Nanobody replacements at the surface of a monooxygenase

The nanobody covers a patch of helices and loops on a monooxygenase from Pseudonocardia bannensis, where a tryptophan, a methionine and a proline lie among charged and polar residues. All structures and changes in binding described here come from computation, not experiment.

Target (possibly one domain of the protein): MENAVGPVLMICGGRVDLVVSAIRDDNPEIALQVVEGDRQVRVLAPYFLRVTRMSLQWHLGPRFELDSLESMIVTSAGCMRRTSEEITWEAGSSSRAELTAPTSGNGLAP

Starting nanobody: QVQLVESGGGLVQAEGSLRLSCLVSGDILSISLAGWYRQAPGKQREFVARIDSDDDTEYADSVRGRFTISKDNSKKTLYLQMGSLQPEDTAVYYCRLSSRGSYWGQGTQVTVSS

Co-folded model of the target and the binder:
């Protein structure tokens, strides 16, 4: 997978499956790679991935907030950005190497 | 090839009622979630209600007790019964469906006059 981006999610009481479902809904044209590890799930897409408040609330209930999703994120690949309505992960605009990404955590080397 | 067509919107007086319908076409008997969103002028699209394959329902707090979601699988139709309507319920209402992906209708306008 070229320029893989996306979160590593903490497995917490089964909610991670609903988060992955929300991610699938928001990226219907992308073949996501979902890798289960010990108490973590890594979600990867090439170049760009998004998840929206709308889709999270659709699966997890109307009171689910983006802050709650952020608390489940252990680390990310790519540049993670957040607005009031979504979180995105993006490779650089010109295939920038992940070593320069402003994120921290597993799978990234600052 | 799933298409969603909403109907039943219109102009209604405050405290009135409307029933929205969402006709679903295509191969959808495997629907895991179906529901409604709305978008008022100048606001973000917000969740209203959903119903799952076990008929478990969930509502936004702002509509709980006033709106009722239901479905009729034989007619491939999703309903939203809206009661005690207030001007703040004025919005375009969108049907949403999850199956092998997420599908949206084009929306139906509901206008509640004071």
């Amino acid at each position: 997978m070229e320029n893989a981006v996306g979160p590593v999610l903490m497995i917490c009481g089964g909610r991670v499956d609903l988060v992955v479902s929300a991610i699938r809904d928001d990226n219907p044209e992308i073949a996501l790679q979902v890798v289960e590890g010990d108490r973590q799930v890594r979600v990867l897409a090439p170049y760009f991935l998004r998840v929206t408040r709308m889709s999270l609330q659709w699966h997890l209930g109307p009171r689910f907030e983006l802050d709650s999703l952020e608390s489940m994120i252990v680390t990310s690949a790519g540049c993670m950005r957040r607005t009031s309505e979504e979180i995105t992960w993006e490779a650089g605009s010109s295939s920038r190497a992940e070593l320069t990404a402003p994120t921290s955590g597993n799978g990234l080397a600052p | 090839q799933v298409q969603l067509v909403e109907s039943g919107g219109g102009l209604v007086q405050a405290e009135g009622s409307l029933r929205l319908s969402c006709l679903v076409s295509g191969d959808i008997l495997s629907i895991s979630l179906a529901g409604w969103y709305r978008q008022a002028p100048g606001k973000q699209r917000e969740f209203v209600a959903r119903i799952d394959s076990d008929d478990d329902t969930e509502y936004a707090d702002s509509v709980r007790g006033r709106f009722t979601i239901s479905k009729d699988n034989s007619k491939k139709t999703l309903y939203l019964q809206m009661g005690s309507l207030q001007p703040e319920d004025t919005a375009v209402y969108y049907c949403r469906l999850s199956s092998r992906g997420s599908y949206w209708g084009q929306g139906t306008q509901v206008t509640v006059s004071s």

Numbering is sequential along each chain, not an antibody scheme. Every replacement is in the nanobody, and each variant is compared with its parent, the best design so far.

1. What do S53Y and E58N do in CDR2? S53 has no steady target contact, while E58 rests against target P62. Result: The modelled interaction gets weaker. No reliable pose emerges. The shorter asparagine may cover the proline poorly, but the bulky tyrosine could also be responsible.

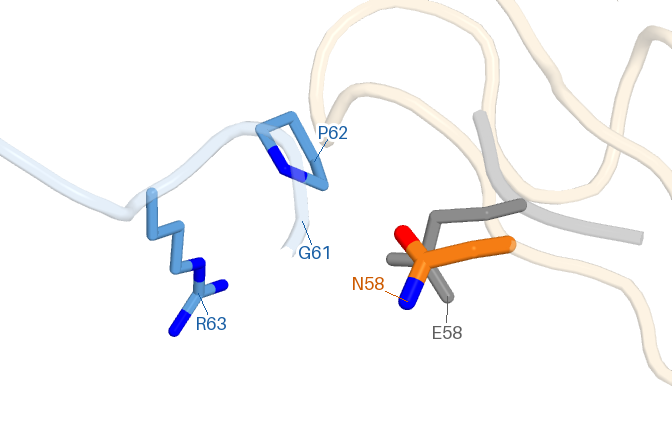
E58N near target G61, P62 and R63, with the old side chain gray, the new one orange and target residues blue. Only one of the repeated predictions is pictured each time, with dashes for its possible hydrogen bonds; some don't hold up in repeat predictions, and the text doesn't count them.

2. How do R50Y and L97I fare? R50, in CDR2, lies against target W58 and hydrogen-bonds to its backbone; L97, in CDR3, only grazes it. Result: The variant is less likely to bind, by the model. Its position is uncertain, perhaps because tyrosine cannot reproduce arginine's flexible reach to the backbone.

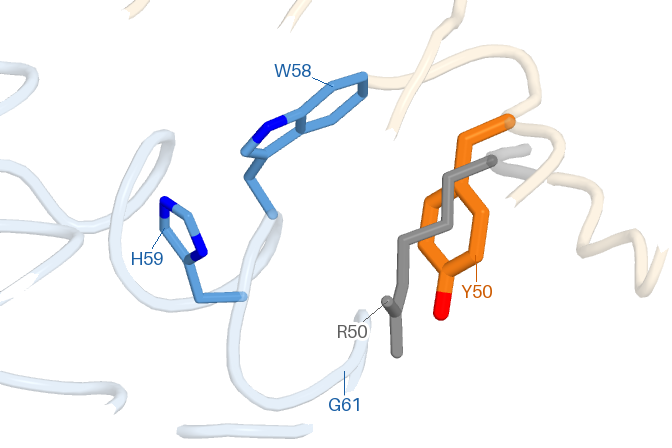
R50Y beside target W58, H59 and G61.

3. What about R50N with S98L? Both R50 and CDR3 residue S98 hydrogen-bond to target W58. Result: The modelled interaction weakens, with no dependable pose. Asparagine is much shorter than arginine and leucine has no hydroxyl, so both bonds may be lost.

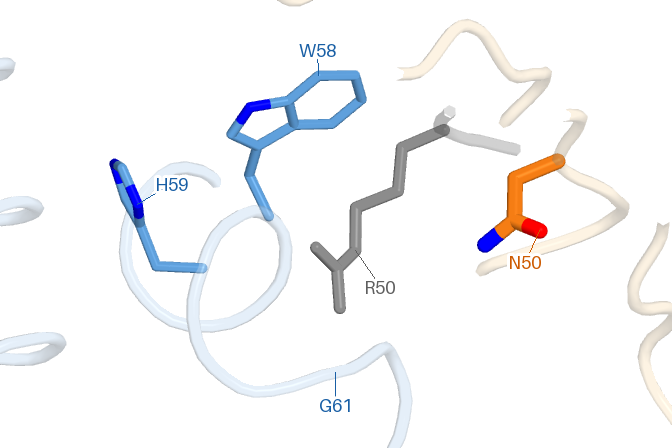
R50N beside target W58, H59 and G61.

4. What follows from G35S and S102L? G35, in CDR1, brushes target W58, and S102, in CDR3, brushes target D25. Result: By the model, binding becomes less likely. The nanobody finds no clear placement, and such faint original contacts do not explain why.

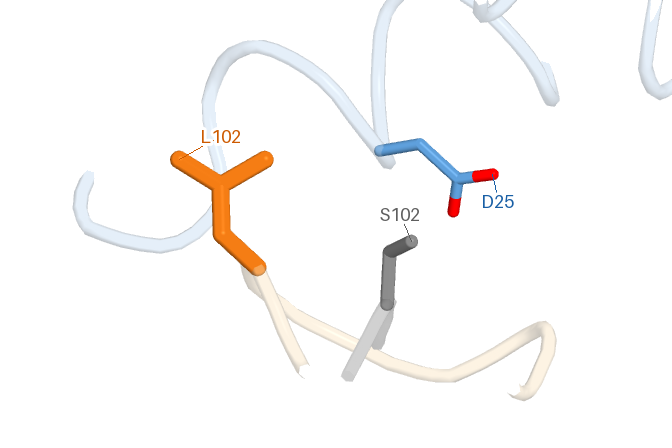
S102L near target D25, with the variant laid onto the parent's pose.

5. How does the interface take G35Y and R50H? G35 just reaches target W58, whose backbone bonds to R50. Result: The modelled interaction is weaker, and the pose unresolved. Tyrosine may crowd the tryptophan, while histidine may fall short of its backbone.

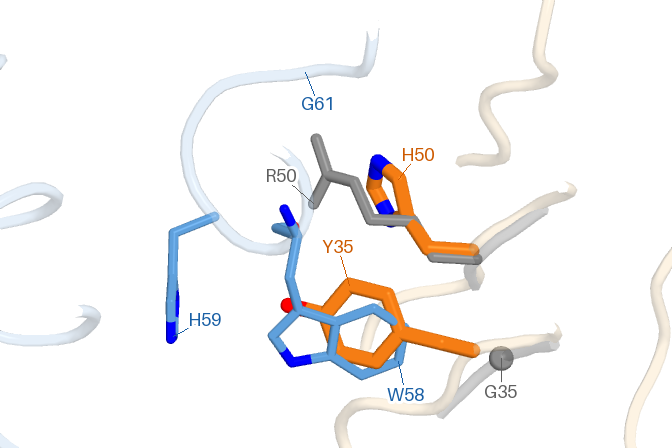
R50H and G35Y near target W58, H59 and G61, overlaid on the parent's pose.

6. What happens with G35K and R96K? G35 skims target W58. R96, in CDR3, forms a salt bridge with target D25, hydrogen-bonds to target S55 and leans on W58. Result: The model makes this variant less likely to bind and cannot place it reliably. Lysine keeps the charge at 96 but lacks arginine's flat, multiply bonding tip; crowding at 35 is another possible cause.

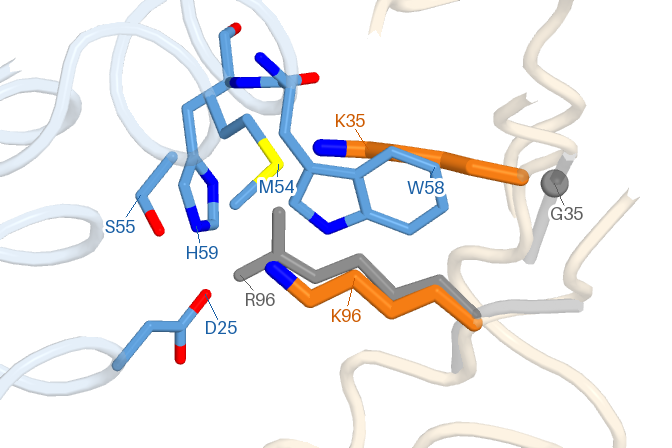
R96K and G35K near target D25, M54, S55, W58 and H59, overlaid on the parent's pose.

7. What is the effect of R50K with R96H? Both arginines lie against target W58, and R96 also engages target D25 and S55. Result: A weaker modelled interaction follows, without a settled pose. Histidine is short and mostly neutral, so it probably gives up the salt bridge; lysine's share is unknown.

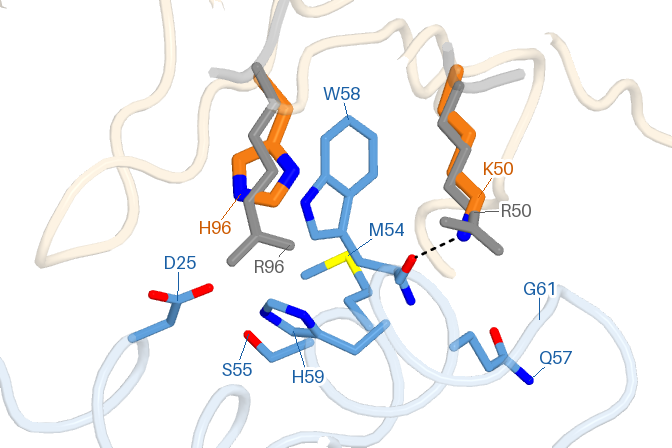
R50K and R96H near target D25, M54, S55, Q57, W58, H59 and G61.

8. How do L33T and R96F compare with the parent? L33, in CDR1, touches target W58 and H59, while R96 links target D25, S55 and W58. Result: Binding is less likely, by the model, and the pose is doubtful. Phenylalanine cannot supply arginine's polar bonds, and threonine offers less nonpolar surface than leucine.

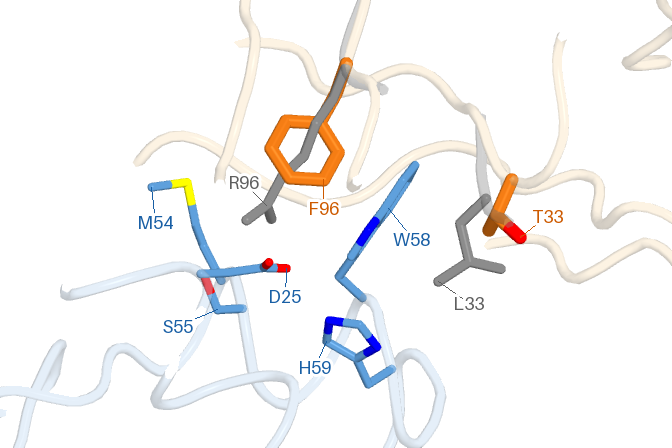
R96F and L33T near target D25, M54, S55, W58 and H59, overlaid on the parent's pose.

9. What do S32N and L33P do in CDR1? S32 makes no lasting contact; L33 touches target W58 and H59. Result: The modelled interaction gets stronger, and this variant becomes the parent. N32 makes no steady contact, and P33 keeps only W58. Elsewhere, nanobody Q44 and S98 gain hydrogen bonds to target E85 and D25 respectively, and R96 packs against target S55. Proline may stiffen the loop and improve the fit, though neither replacement is tested alone.

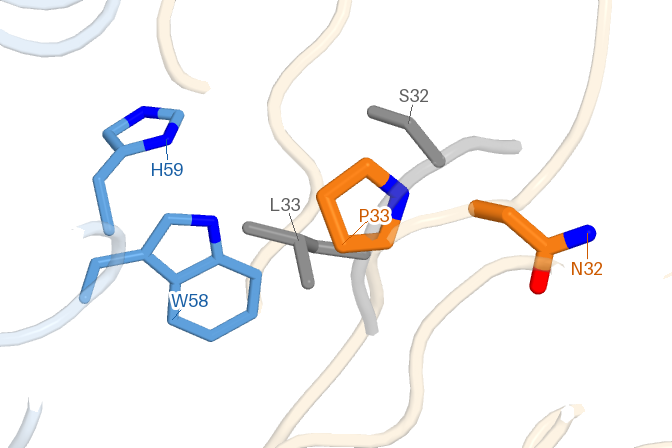
L33P and S32N near target W58 and H59.

10. What comes of G35M with R96S? G35 lightly touches target W58, and R96 holds target D25, S55 and W58. Result: The modelled interaction becomes far weaker. No credible pose remains, plausibly because serine lacks arginine's charge and reach while methionine adds bulk near the tryptophan.

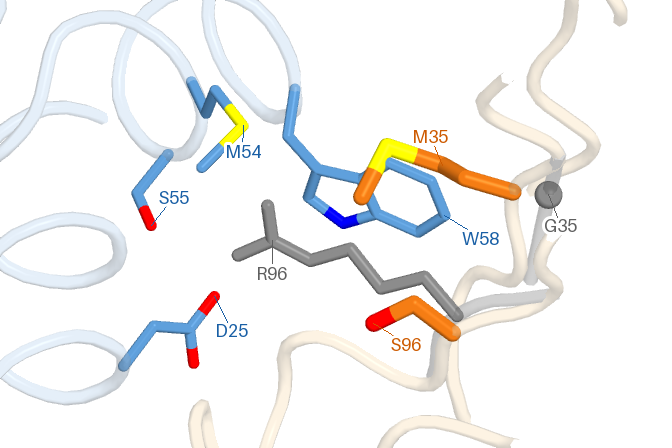
R96S and G35M near target D25, M54, S55 and W58, overlaid on the parent's pose.

11. How do G35F and E58I fare? G35 grazes target W58, and E58 meets target P62. Result: This variant is much less likely to bind, by the model, and has no clear pose. A ring at 35 may not fit, although isoleucine's branching near the backbone could also matter.

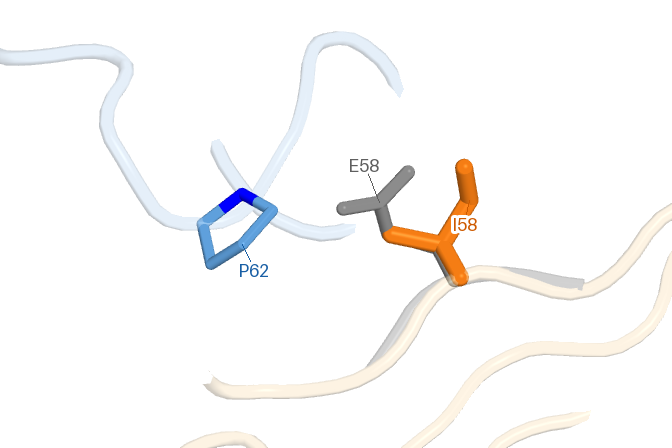
E58I near target P62, overlaid on the parent's pose.

12. What about E58D and S99E? E58 rests on target P62; S99, in CDR3, has no steady partner. Result: The modelled interaction weakens, leaving the placement uncertain. Aspartate may be too short to cover the proline, and the contacts say little about E99.

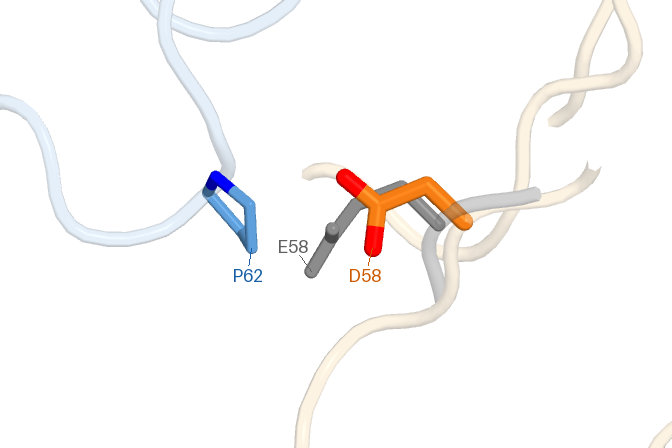
E58D beside target P62.

13. What happens with R96K and S98D? R96 engages target D25, S55 and W58, while S98 hydrogen-bonds to D25 and W58. Result: By the model, binding is far less likely. No pose is trustworthy. Aspartate may repel target D25 just where lysine makes an imperfect substitute for arginine.

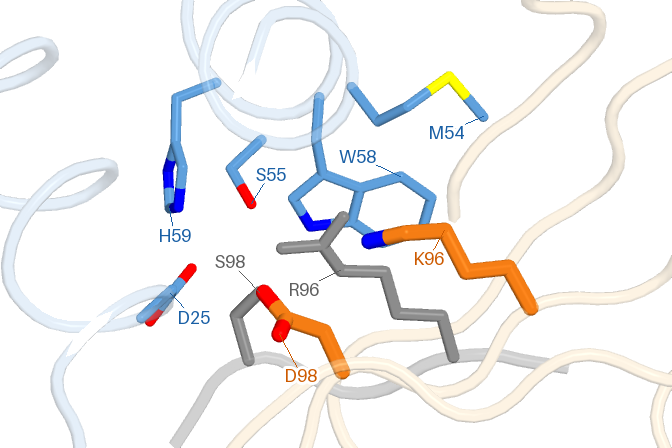
R96K and S98D near target D25, M54, S55, W58 and H59.

14. What do I28T and D56N change? Neither I28 in CDR1 nor D56 in CDR2 steadily touches the target. Result: The modelled interaction strengthens, making this the new parent. The new residues also lack steady contacts, so the interface does not explain the gain.

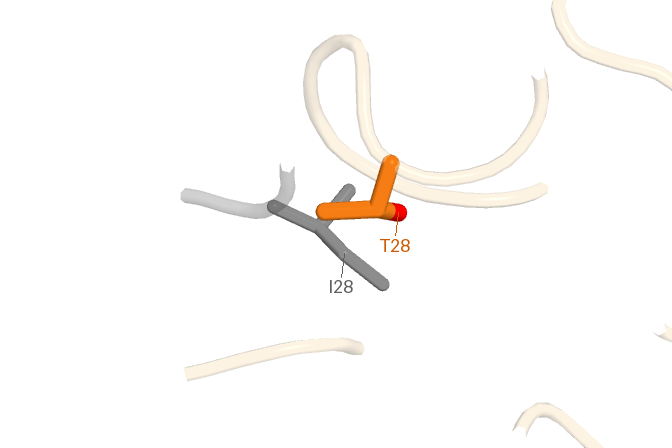
I28T, with the parent laid onto the new pose and no target residue close enough to draw.

15. What is the effect of E58L with R100H? E58 lies on target P62, and R100, in CDR3, brushes target P28. Result: The variant is more likely to bind, by the model, and is carried forward. Both contacts persist. Leucine may suit the nonpolar proline ring while keeping a reach that asparagine, aspartate and isoleucine do not match, but H100 could share the credit.

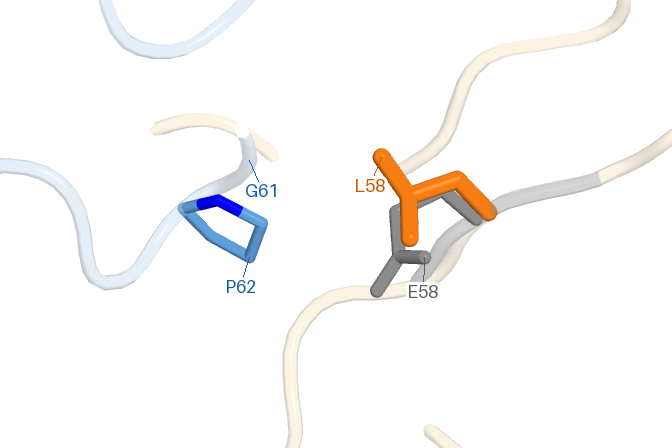
E58L beside target G61 and P62.

16. How do R50V and S98M fare? Both old residues pack against and hydrogen-bond to target W58, and S98 also bonds to target D25. Result: The modelled interaction is about as strong as before, and the parent stays. The pose differs, however: V50 touches target M10 and V74, and M98 touches target S71 and V74. These nonpolar side chains apparently favor another patch, so the tie does not show that the original site tolerates them.

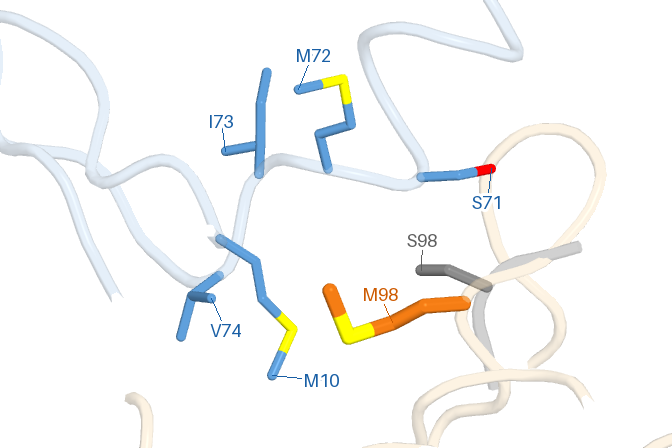
S98M near target M10, S71, M72, I73 and V74, with the parent laid onto the new pose.

The best design is variant 15, carrying I28T, S32N, L33P, D56N, E58L and R100H. Its modelled interaction is far stronger than the starting design's, although the predicted interface is only moderately certain.

Final nanobody: QVQLVESGGGLVQAEGSLRLSCLVSGDTLSINPAGWYRQAPGKQREFVARIDSDDNTLYADSVRGRFTISKDNSKKTLYLQMGSLQPEDTAVYYCRLSSHGSYWGQGTQVTVSS

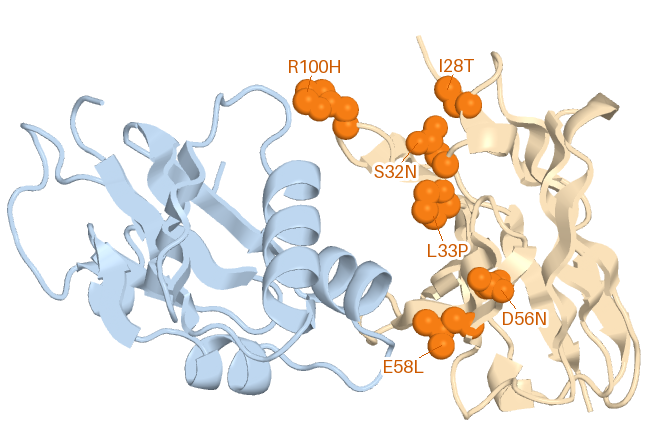
The final complex, with the target pale blue, the nanobody pale orange and side chains that differ from the start as orange spheres.

What does this target want? The predictions favor surrounding target W58 with nanobody P33, Y37, F47, R50, R96 and S98. Position 96 appears to need arginine to join target D25 and S55, position 98 a small hydroxyl side chain for D25 and W58, and position 50 arginine to reach the W58 backbone.

The framework contributes too, although it is never varied. Nanobody Y37, R45 and W104 cover target M54, Q44 hydrogen-bonds to target S84 and E85, and D61 pairs with target R63. Against target P62, the predictions favor leucine at 58 alongside nanobody F47.

For this site, they argue against replacing either arginine, enlarging G35, putting an acid at 98 or shortening the side chain at 58. Every variant changes two positions, so these preferences remain inferences.